Mutating a nanobody against a VapC family toxin

A phenylalanine in a surface loop marks this site, forming a nonpolar patch with a leucine and a tyrosine from a nearby helix. The target is a VapC family toxin of a type II toxin-antitoxin system from Candidatus Lokiarchaeota.

Target sequence: MIIILDTNFLFALKSRKDQYHQRAYELLNEIQKENSKYFTNNFILNETFTLAIYRSRGNLSFLEQYINLFFGKDNFFQVIQSTQDEFVNIIEICKKYVTPKRLLSFADASLIYLYQKINADYLLSFDNHFDNILTRKF

Starting nanobody: EVQLVESGGGLVQAGGSLGLSCSASGLTDSPRQMGWYRQAPGKQREFVARILGESIIFYADTVKGRFTISRDNAKNTVYLQMNSLKPEDTAVYYCSSITKKGEEYWGQGTLVTVSS

Backbone model:
């Protein structure tokens, strides 16, 4: 199975005080398959570190948890580098789905694009903005 | 080509401790996950412990608090420290490995017998 990881899922894995911390662990345990592949992209990497910096008020020890997750000993997923050529495709997704009632970020749209590009099976995310666009597990 | 070899099994008295290890050889990619499963005579194989990376850890409820999984990624080796052993822990213990590409490998197992 091909599985895509959103910012709030990845953040929750390493933030013990996050309301979704326990649920993120349960999700990983429920969906563990021998042939599963896990992906995210460079926009999610950016968002996750930005969030970690803000939530920790610059605490380096807290940030090290995410360094280990993305670049270190706890890394279990691949980070796809989105190219400049693909930004146009991501913008078209924004145009298609962003409404006053659905404020998809550029990063969210980039995950929808990745989902379509690699024929992903589902997205791990606690954000319901993806509902009716792709298959989400939460 | 790829081989997982368990070691450390044996006979131990109830309440005792035993350490298992599993070495992976022939892997072209670092495993994203390693784990332990067990099979008692006449029963289905059951999950014991799983580790993603070196710190994302899951245990079966029946072993939580008594067993500790750890991993040395540099050696592609996973460990299972079993404390406070009970007769119901008697089983063949199997090591598993899953690569980032999703390739699954199993060891041949090591027997753990816990006597009353």
């Amino acid at each position: 199975m091909i599985i895509i990881l959103d910012t709030n899922f990845l953040f929750a894995l390493k933030s013990r005080k996050d309301q979704y911390h326990q649920r993120a662990y349960e999700l990983l345990n429920e969906i563990q398959k021998e042939n599963s592949k896990y992906f995210t992209n460079n926009f999610i990497l950016n968002e996750t570190f930005t969030l970690a910096i803000y939530r920790s008020r610059g605490n380096l020890s807290f940030l090290e948890q995410y360094i280990n997750l993305f670049f270190g000993k706890d890394n279990f997923f691949q980070v796809i580098q989105s190219t400049q050529d693909e930004f146009v495709n991501i913008i078209e997704i924004c145009k298609k789905y962003v409404t006053p009632k659905r404020l998809l970020s550029f990063a969210d749209a980039s995950l929808i694009y990745l989902y379509q590009k690699i024929n992903a099976d589902y997205l791990l995310s606690f954000d319901n903005h993806f509902d009716n666009i792709l298959t989400r597990k939460f | 080509e790829v081989q997982l070899v368990e070691s450390g099994g044996g006979l131990v008295q109830a309440g005792g401790s035993l350490g298992l290890s599993c070495s992976a050889s022939g892997l072209t990619d670092s495993p994203r996950q390693m784990g332990w499963y067990r099979q008692a005579p006449g029963k289905q194989r059951e999950f014991v412990a799983r580790i993603l990376g070196e710190s994302i850890i899951f245990y079966a409820d029946t072993v939580k608090g008594r067993f500790t999984i750890s991993r040395d990624n540099a050696k592609n080796t996973v460990y299972l420290q079993m404390n406070s052993l009970k007769p119901e822990d008697t089983a063949v213990y199997y090591c598993s490995s899953i690569t980032k590409k999703g390739e699954e490998y199993w060891g041949q197992g090591t027997l753990v017998t816990v006597s009353s």

All structures and outcomes here are computed from models of the interface, not measured. Residues are numbered sequentially along each chain, not by an antibody scheme.

At the start, the binder's CDR2 covers target Y25, L28 and F76, CDR1 also touches F76, and CDR3 meets target E34, N35 and N75. Each mutant is built on the running best, initially this design, and compared with it.

1. K101R changes a CDR3 lysine that only grazes target K37. The prediction is essentially unchanged, and the mutation is dropped. Arginine grazes the same residue, so this conservative swap probably lies too far out to matter.

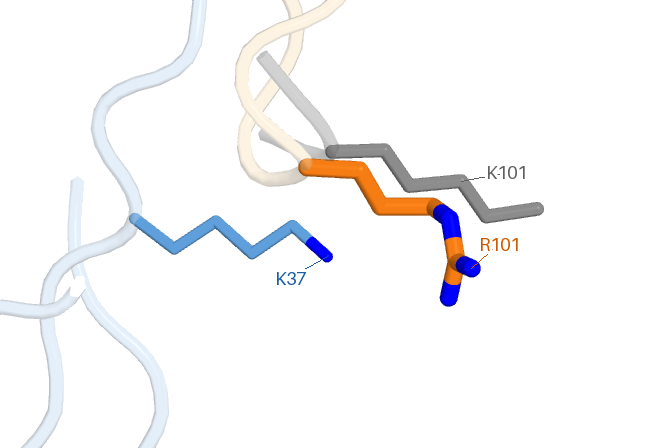
K101R beside target K37, with the old side chain gray, the new one orange and the target blue. In every panel, a dashed line is a polar contact in that particular model; the description keeps to bonds found in a majority of the models.

2. S55H replaces a CDR2 serine hydrogen-bonded to target K14 and D74, while K101E reverses the charge near target K37. Neither gain nor loss is predicted, so the starting design stays. Histidine bonds to target N68 and D74, perhaps trading one polar contact for another, and the glutamate remains peripheral.

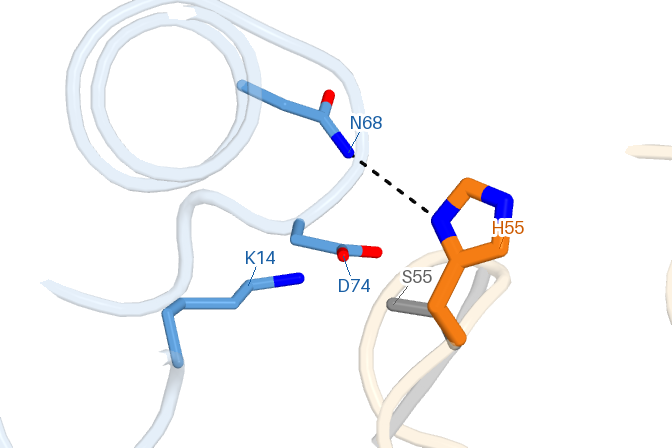
S55H with target K14, N68 and D74.

3. R32K alters a CDR1 arginine that bonds to the target's S36 backbone and lies against Y38 and F76. L52Q alters a CDR2 leucine nestled among target L28, Q32 and F76. The predicted loss is large, and no reliable binding pose emerges. A polar amide may suit the nonpolar patch poorly, and lysine lacks arginine's flat guanidinium group, but the effects cannot be separated.

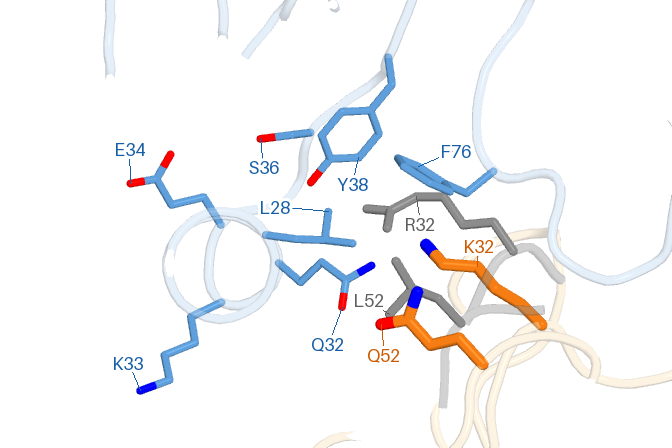
L52Q and R32K with target L28, Q32, S36, Y38 and F76.

4. R50S shortens a CDR2 arginine that bonds to target N29 and rests on Q32, and S55I removes the hydroxyl facing target K14 and D74. The mutant comes out level and is set aside. Binder S50 bonds to target Q32, and the isoleucine leans on target D74. The pose shifts, moving binder R32 toward target N75, F77 and Q78 and breaking binder E54's salt bridge with target K73. New and lost contacts may cancel.

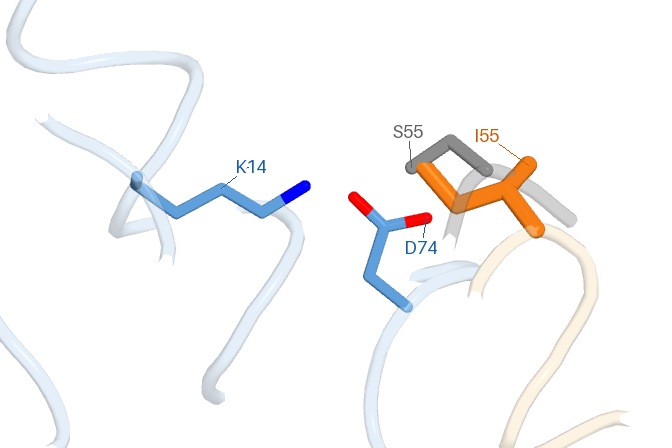
S55I with target K14 and D74.

5. R50S, beside target N29 and Q32, now comes with G102H and E103P in CDR3. The glycine shares a backbone hydrogen bond with target N35, while the glutamate has no stable partner. A predicted gain makes this the running best, with all three mutations kept. Binder S50 again bonds to target Q32, but the CDR3 pair merely brushes target K37. In a shifted pose, binder R32 lies against target F77 and Q78, and framework Y37 bonds to the target's K33 backbone. This reseating may explain the gain, though no single mutation can claim it.

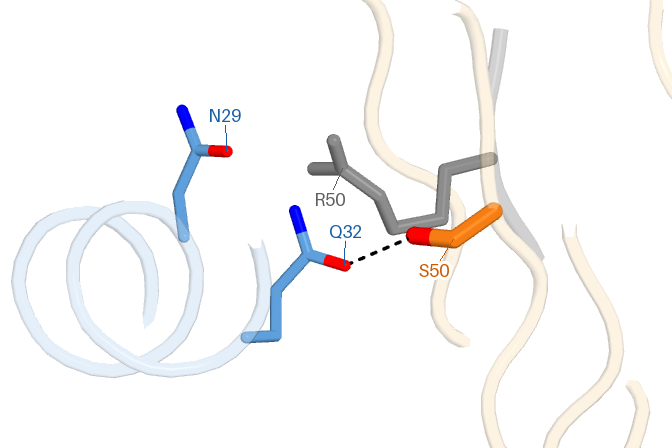
R50S with target N29 and Q32.

6. H102Y exchanges the histidine that brushes target K37. The result is a predicted loss. Tyrosine finds no lasting contact, and binder Y37 loses its bond to target K33, which new packing elsewhere may not repay.

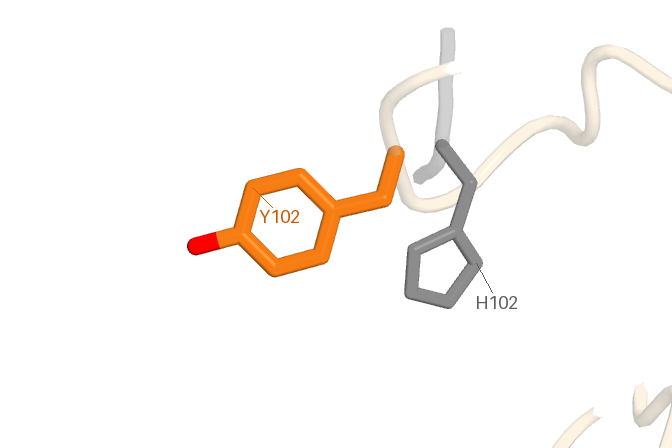
H102Y, with no target residue near enough to draw.

7. S50L replaces the serine bonded to target Q32, and E104G removes a CDR3 side chain that rests on and bonds to target N35. A large predicted loss follows. Both new residues scarcely reach those partners, and framework Y37 and F47 lose contacts with target K33. Giving up two hydrogen-bonding side chains is a plausible cause.

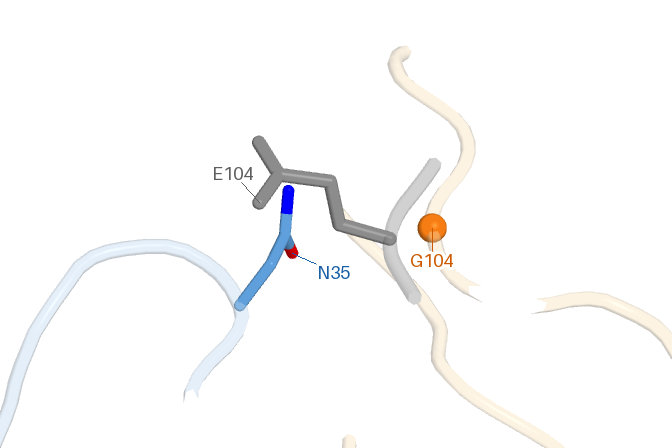
E104G with target N35.

8. S50T, E54G and I98D change three contacts: the serine's bond to target Q32, the CDR2 glutamate's packing and backbone bond with target K73, and the CDR3 isoleucine's packing against target N35 and K37. The mutant suffers a large predicted loss and cannot be placed with confidence. A charge at a packing position or a more flexible CDR2 could be responsible.

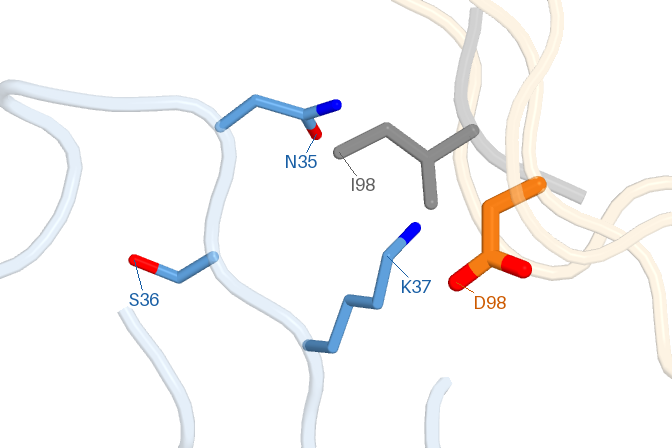
I98D with target N35, S36 and K37.

9. F58W enlarges a CDR2 ring lying against the target helix at Y25, L28, N29 and Q32. This one mutation brings a large predicted loss, leaving the pose uncertain. The indole is probably too bulky for the space.

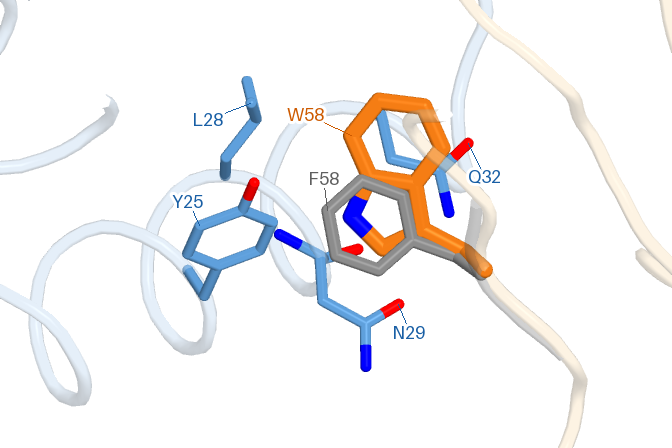
F58W laid onto the earlier design's pose, with target Y25, L28, N29 and Q32.

10. H102W puts a larger ring in place of the histidine skimming target K37. The prediction holds steady, so histidine stays. Tryptophan spreads over target K37, Y38, F39 and Q78 and adds hydrogen bonds. The contacts do not explain why this brings no gain.

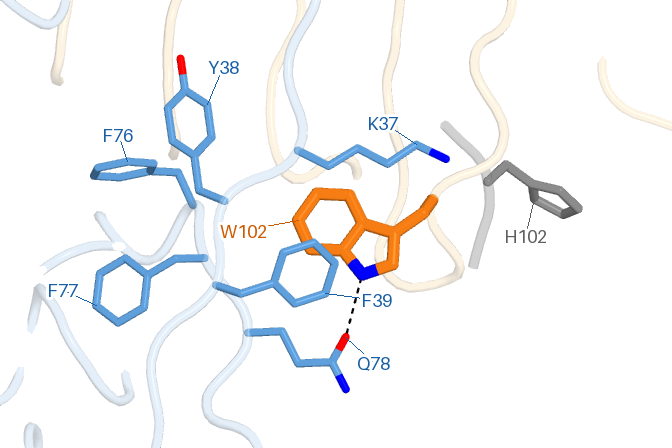
H102W with target K37, Y38, F39, F76, F77 and Q78.

11. F58L trims the ring that meets target Y25, L28, N29 and Q32. It yields a predicted gain and joins the running best. Leucine lets go of target Y25 but keeps the other three, while binder Q33 and Y37 gain bonds to target Q32, and binder E54 gains one to target D74. Set beside tryptophan, this suggests that a smaller nonpolar residue lets its neighbours settle against the target.

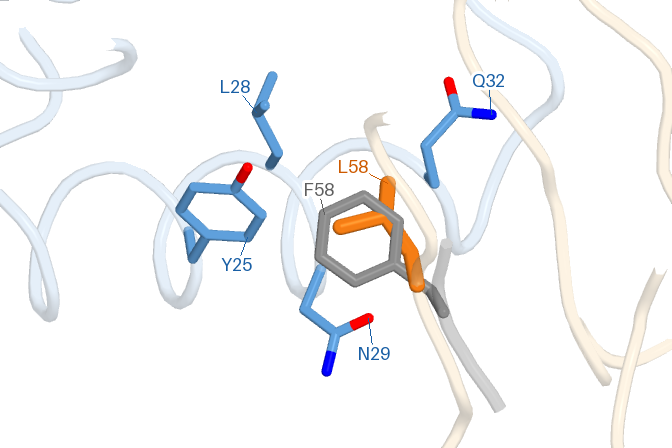
F58L with target Y25, L28, N29 and Q32.

12. E54Q, S55D and Y59W all fall in CDR2, where the glutamate contacts target K73 and D74, the serine bonds to target K14 and D74, and the tyrosine's backbone bonds to target N29. Together they give a predicted loss. The backbone bonds to target K73 and N29 survive, but those to D74 vanish, and the new aspartate sits close to that acidic residue. Repulsion is a likely contributor.

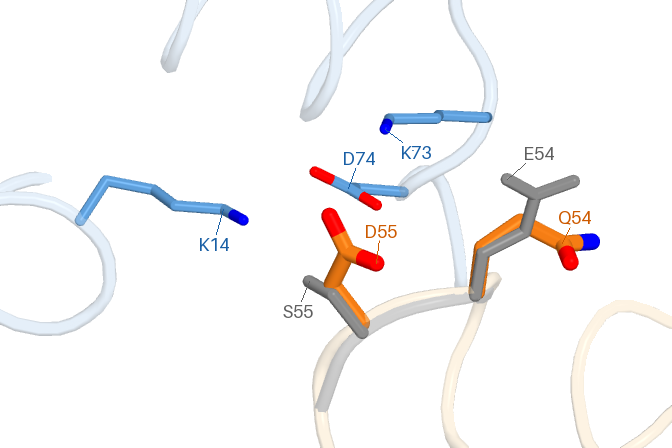
S55D and E54Q with target K14, K73 and D74.

13. Q33Y replaces a CDR1 glutamine that bonds to target Q32 and S36 and touches Y38. G53Y replaces a CDR2 glycine just within reach of the target loop from K73 to F76. The models show a large predicted loss and no dependable pose. There may be too little room for one or both rings.

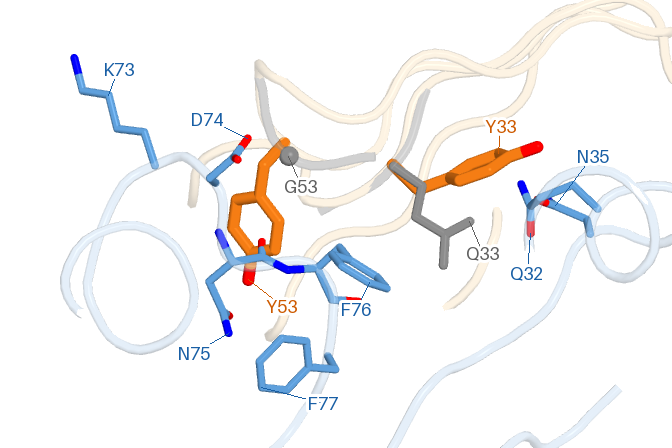
Q33Y and G53Y laid onto the earlier design's pose, with target Q32, N35 and K73 through F77.

14. R32V, Q33R and I56L come together. The arginine contacts target N75, F76 and Q78, the glutamine target Q32, S36 and Y38, and the CDR2 isoleucine target L13, Y25 and F76. The outcome is a large predicted loss, with no trustworthy pose to inspect. Disrupted CDR1 hydrogen bonds are one possible reason.

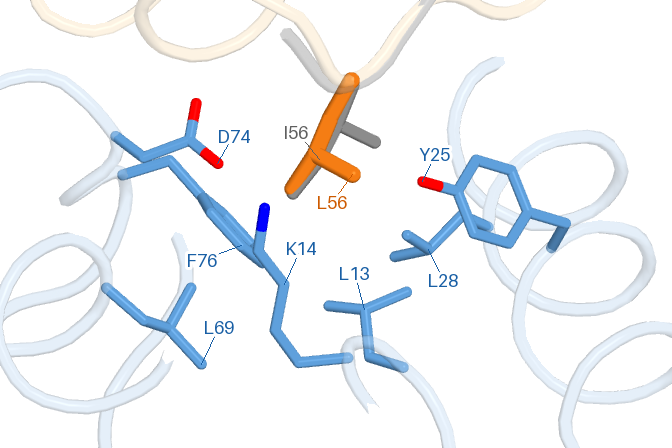
I56L laid onto the earlier design's pose, with target L13, Y25, L28 and F76.

15. S55Y alone replaces the serine bonded to target K14 and D74. A loss is predicted. Tyrosine rests against target D74 without those bonds, and binder E54 loses its own bond there. Since histidine and isoleucine were tolerated in earlier combinations, the larger ring or the changed pose may matter as much as the missing bonds.

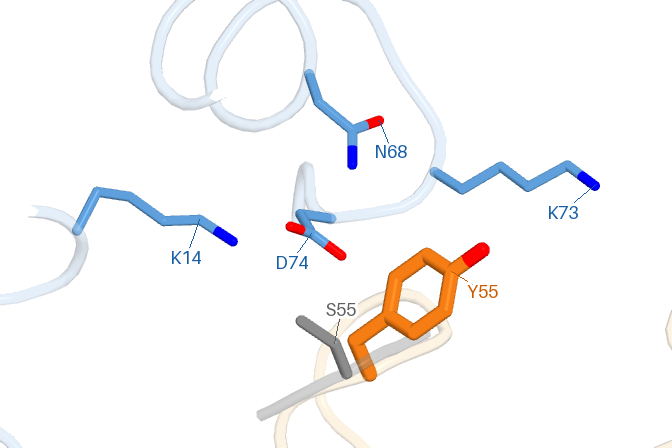
S55Y with target K14, N68, K73 and D74.

16. I56V shortens the isoleucine on target L13, Y25 and F76, and K100S changes a CDR3 lysine that now has no stable contact. The pair gives a predicted gain, and both enter the running best. Valine keeps target L13 and Y25, the serine stays unengaged, and binder Q33 switches a bond from target Q32 to N35. An easier fit or the removed charge could be helping; the contacts do not say which.

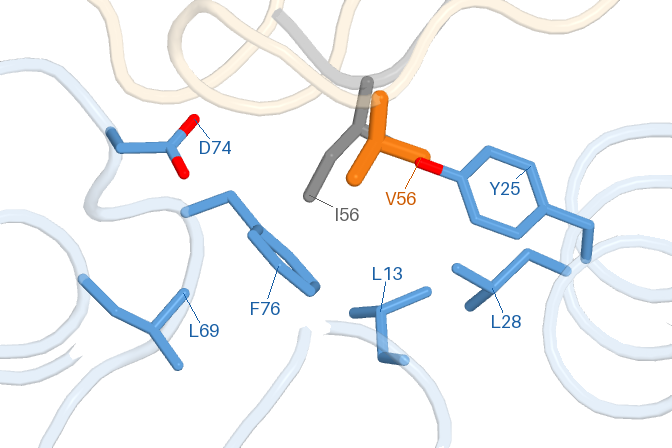
I56V with target L13, Y25, L28 and F76.

17. R32I replaces the arginine that bonds to target N75 and stretches across F76, F77 and Q78, while E104D shortens the glutamate bonded to target N35. The predicted loss is large. Aspartate forms a salt bridge with target K37, but isoleucine retains only target F76, and binder S55 loses its bond to target K14. The arginine's reach and polar tip are probably missed.

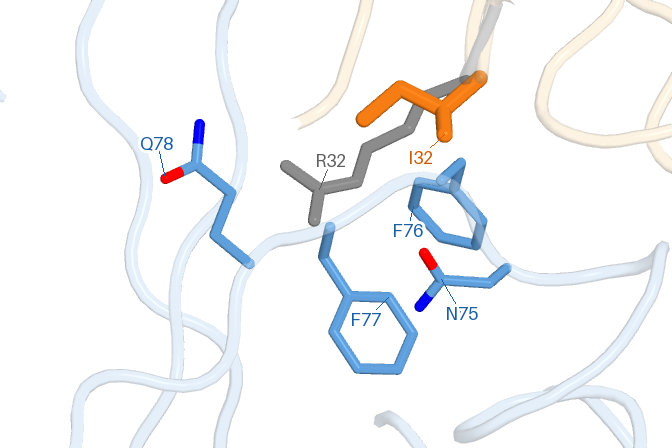
R32I with target N75, F76, F77 and Q78.

The overall best is mutant 16, carrying R50S, I56V, F58L, K100S, G102H and E103P. It shows a large predicted gain over the start, with a confidently modelled interface.

Final nanobody: EVQLVESGGGLVQAGGSLGLSCSASGLTDSPRQMGWYRQAPGKQREFVASILGESVILYADTVKGRFTISRDNAKNTVYLQMNSLKPEDTAVYYCSSITSKHPEYWGQGTLVTVSS

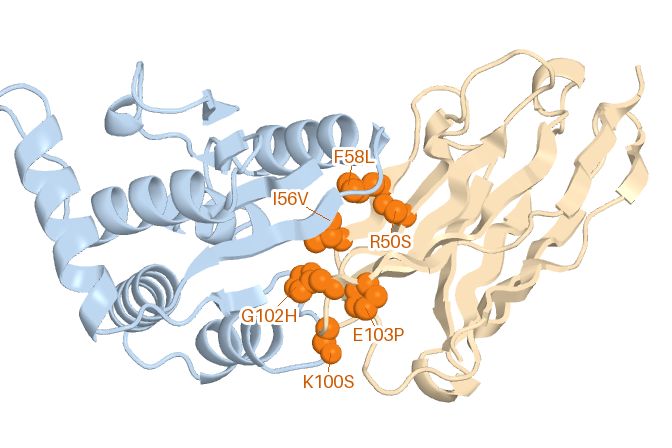
The final complex, with the target pale blue, the binder pale orange and side chains that differ from the start as orange spheres.

The predictions favor modestly sized nonpolar side chains at binder positions 52, 56 and 58, covering target L13, Y25, L28 and F76. Position 58 is the clearest case, with leucine ahead of phenylalanine and tryptophan far behind. Around this core they favor hydrogen bonds: binder S50 to target Q32, binder S55 to target K14 and D74, and binder Q33 and E104 to target N35, with support from framework Y37, F47 and W106. Binder R32 seems worth keeping, since every mutant lacking it shows a large predicted loss, although none changes it alone.

In the binder, the predictions argue against extra bulk at 58 and tyrosine at 55 or 102. Less certainly, they disfavor aspartate at 55 or 98, a polar residue at 52, and large rings at 33 and 53. Extra contacts at the edge, such as tryptophan makes at 102, need not bring a predicted gain.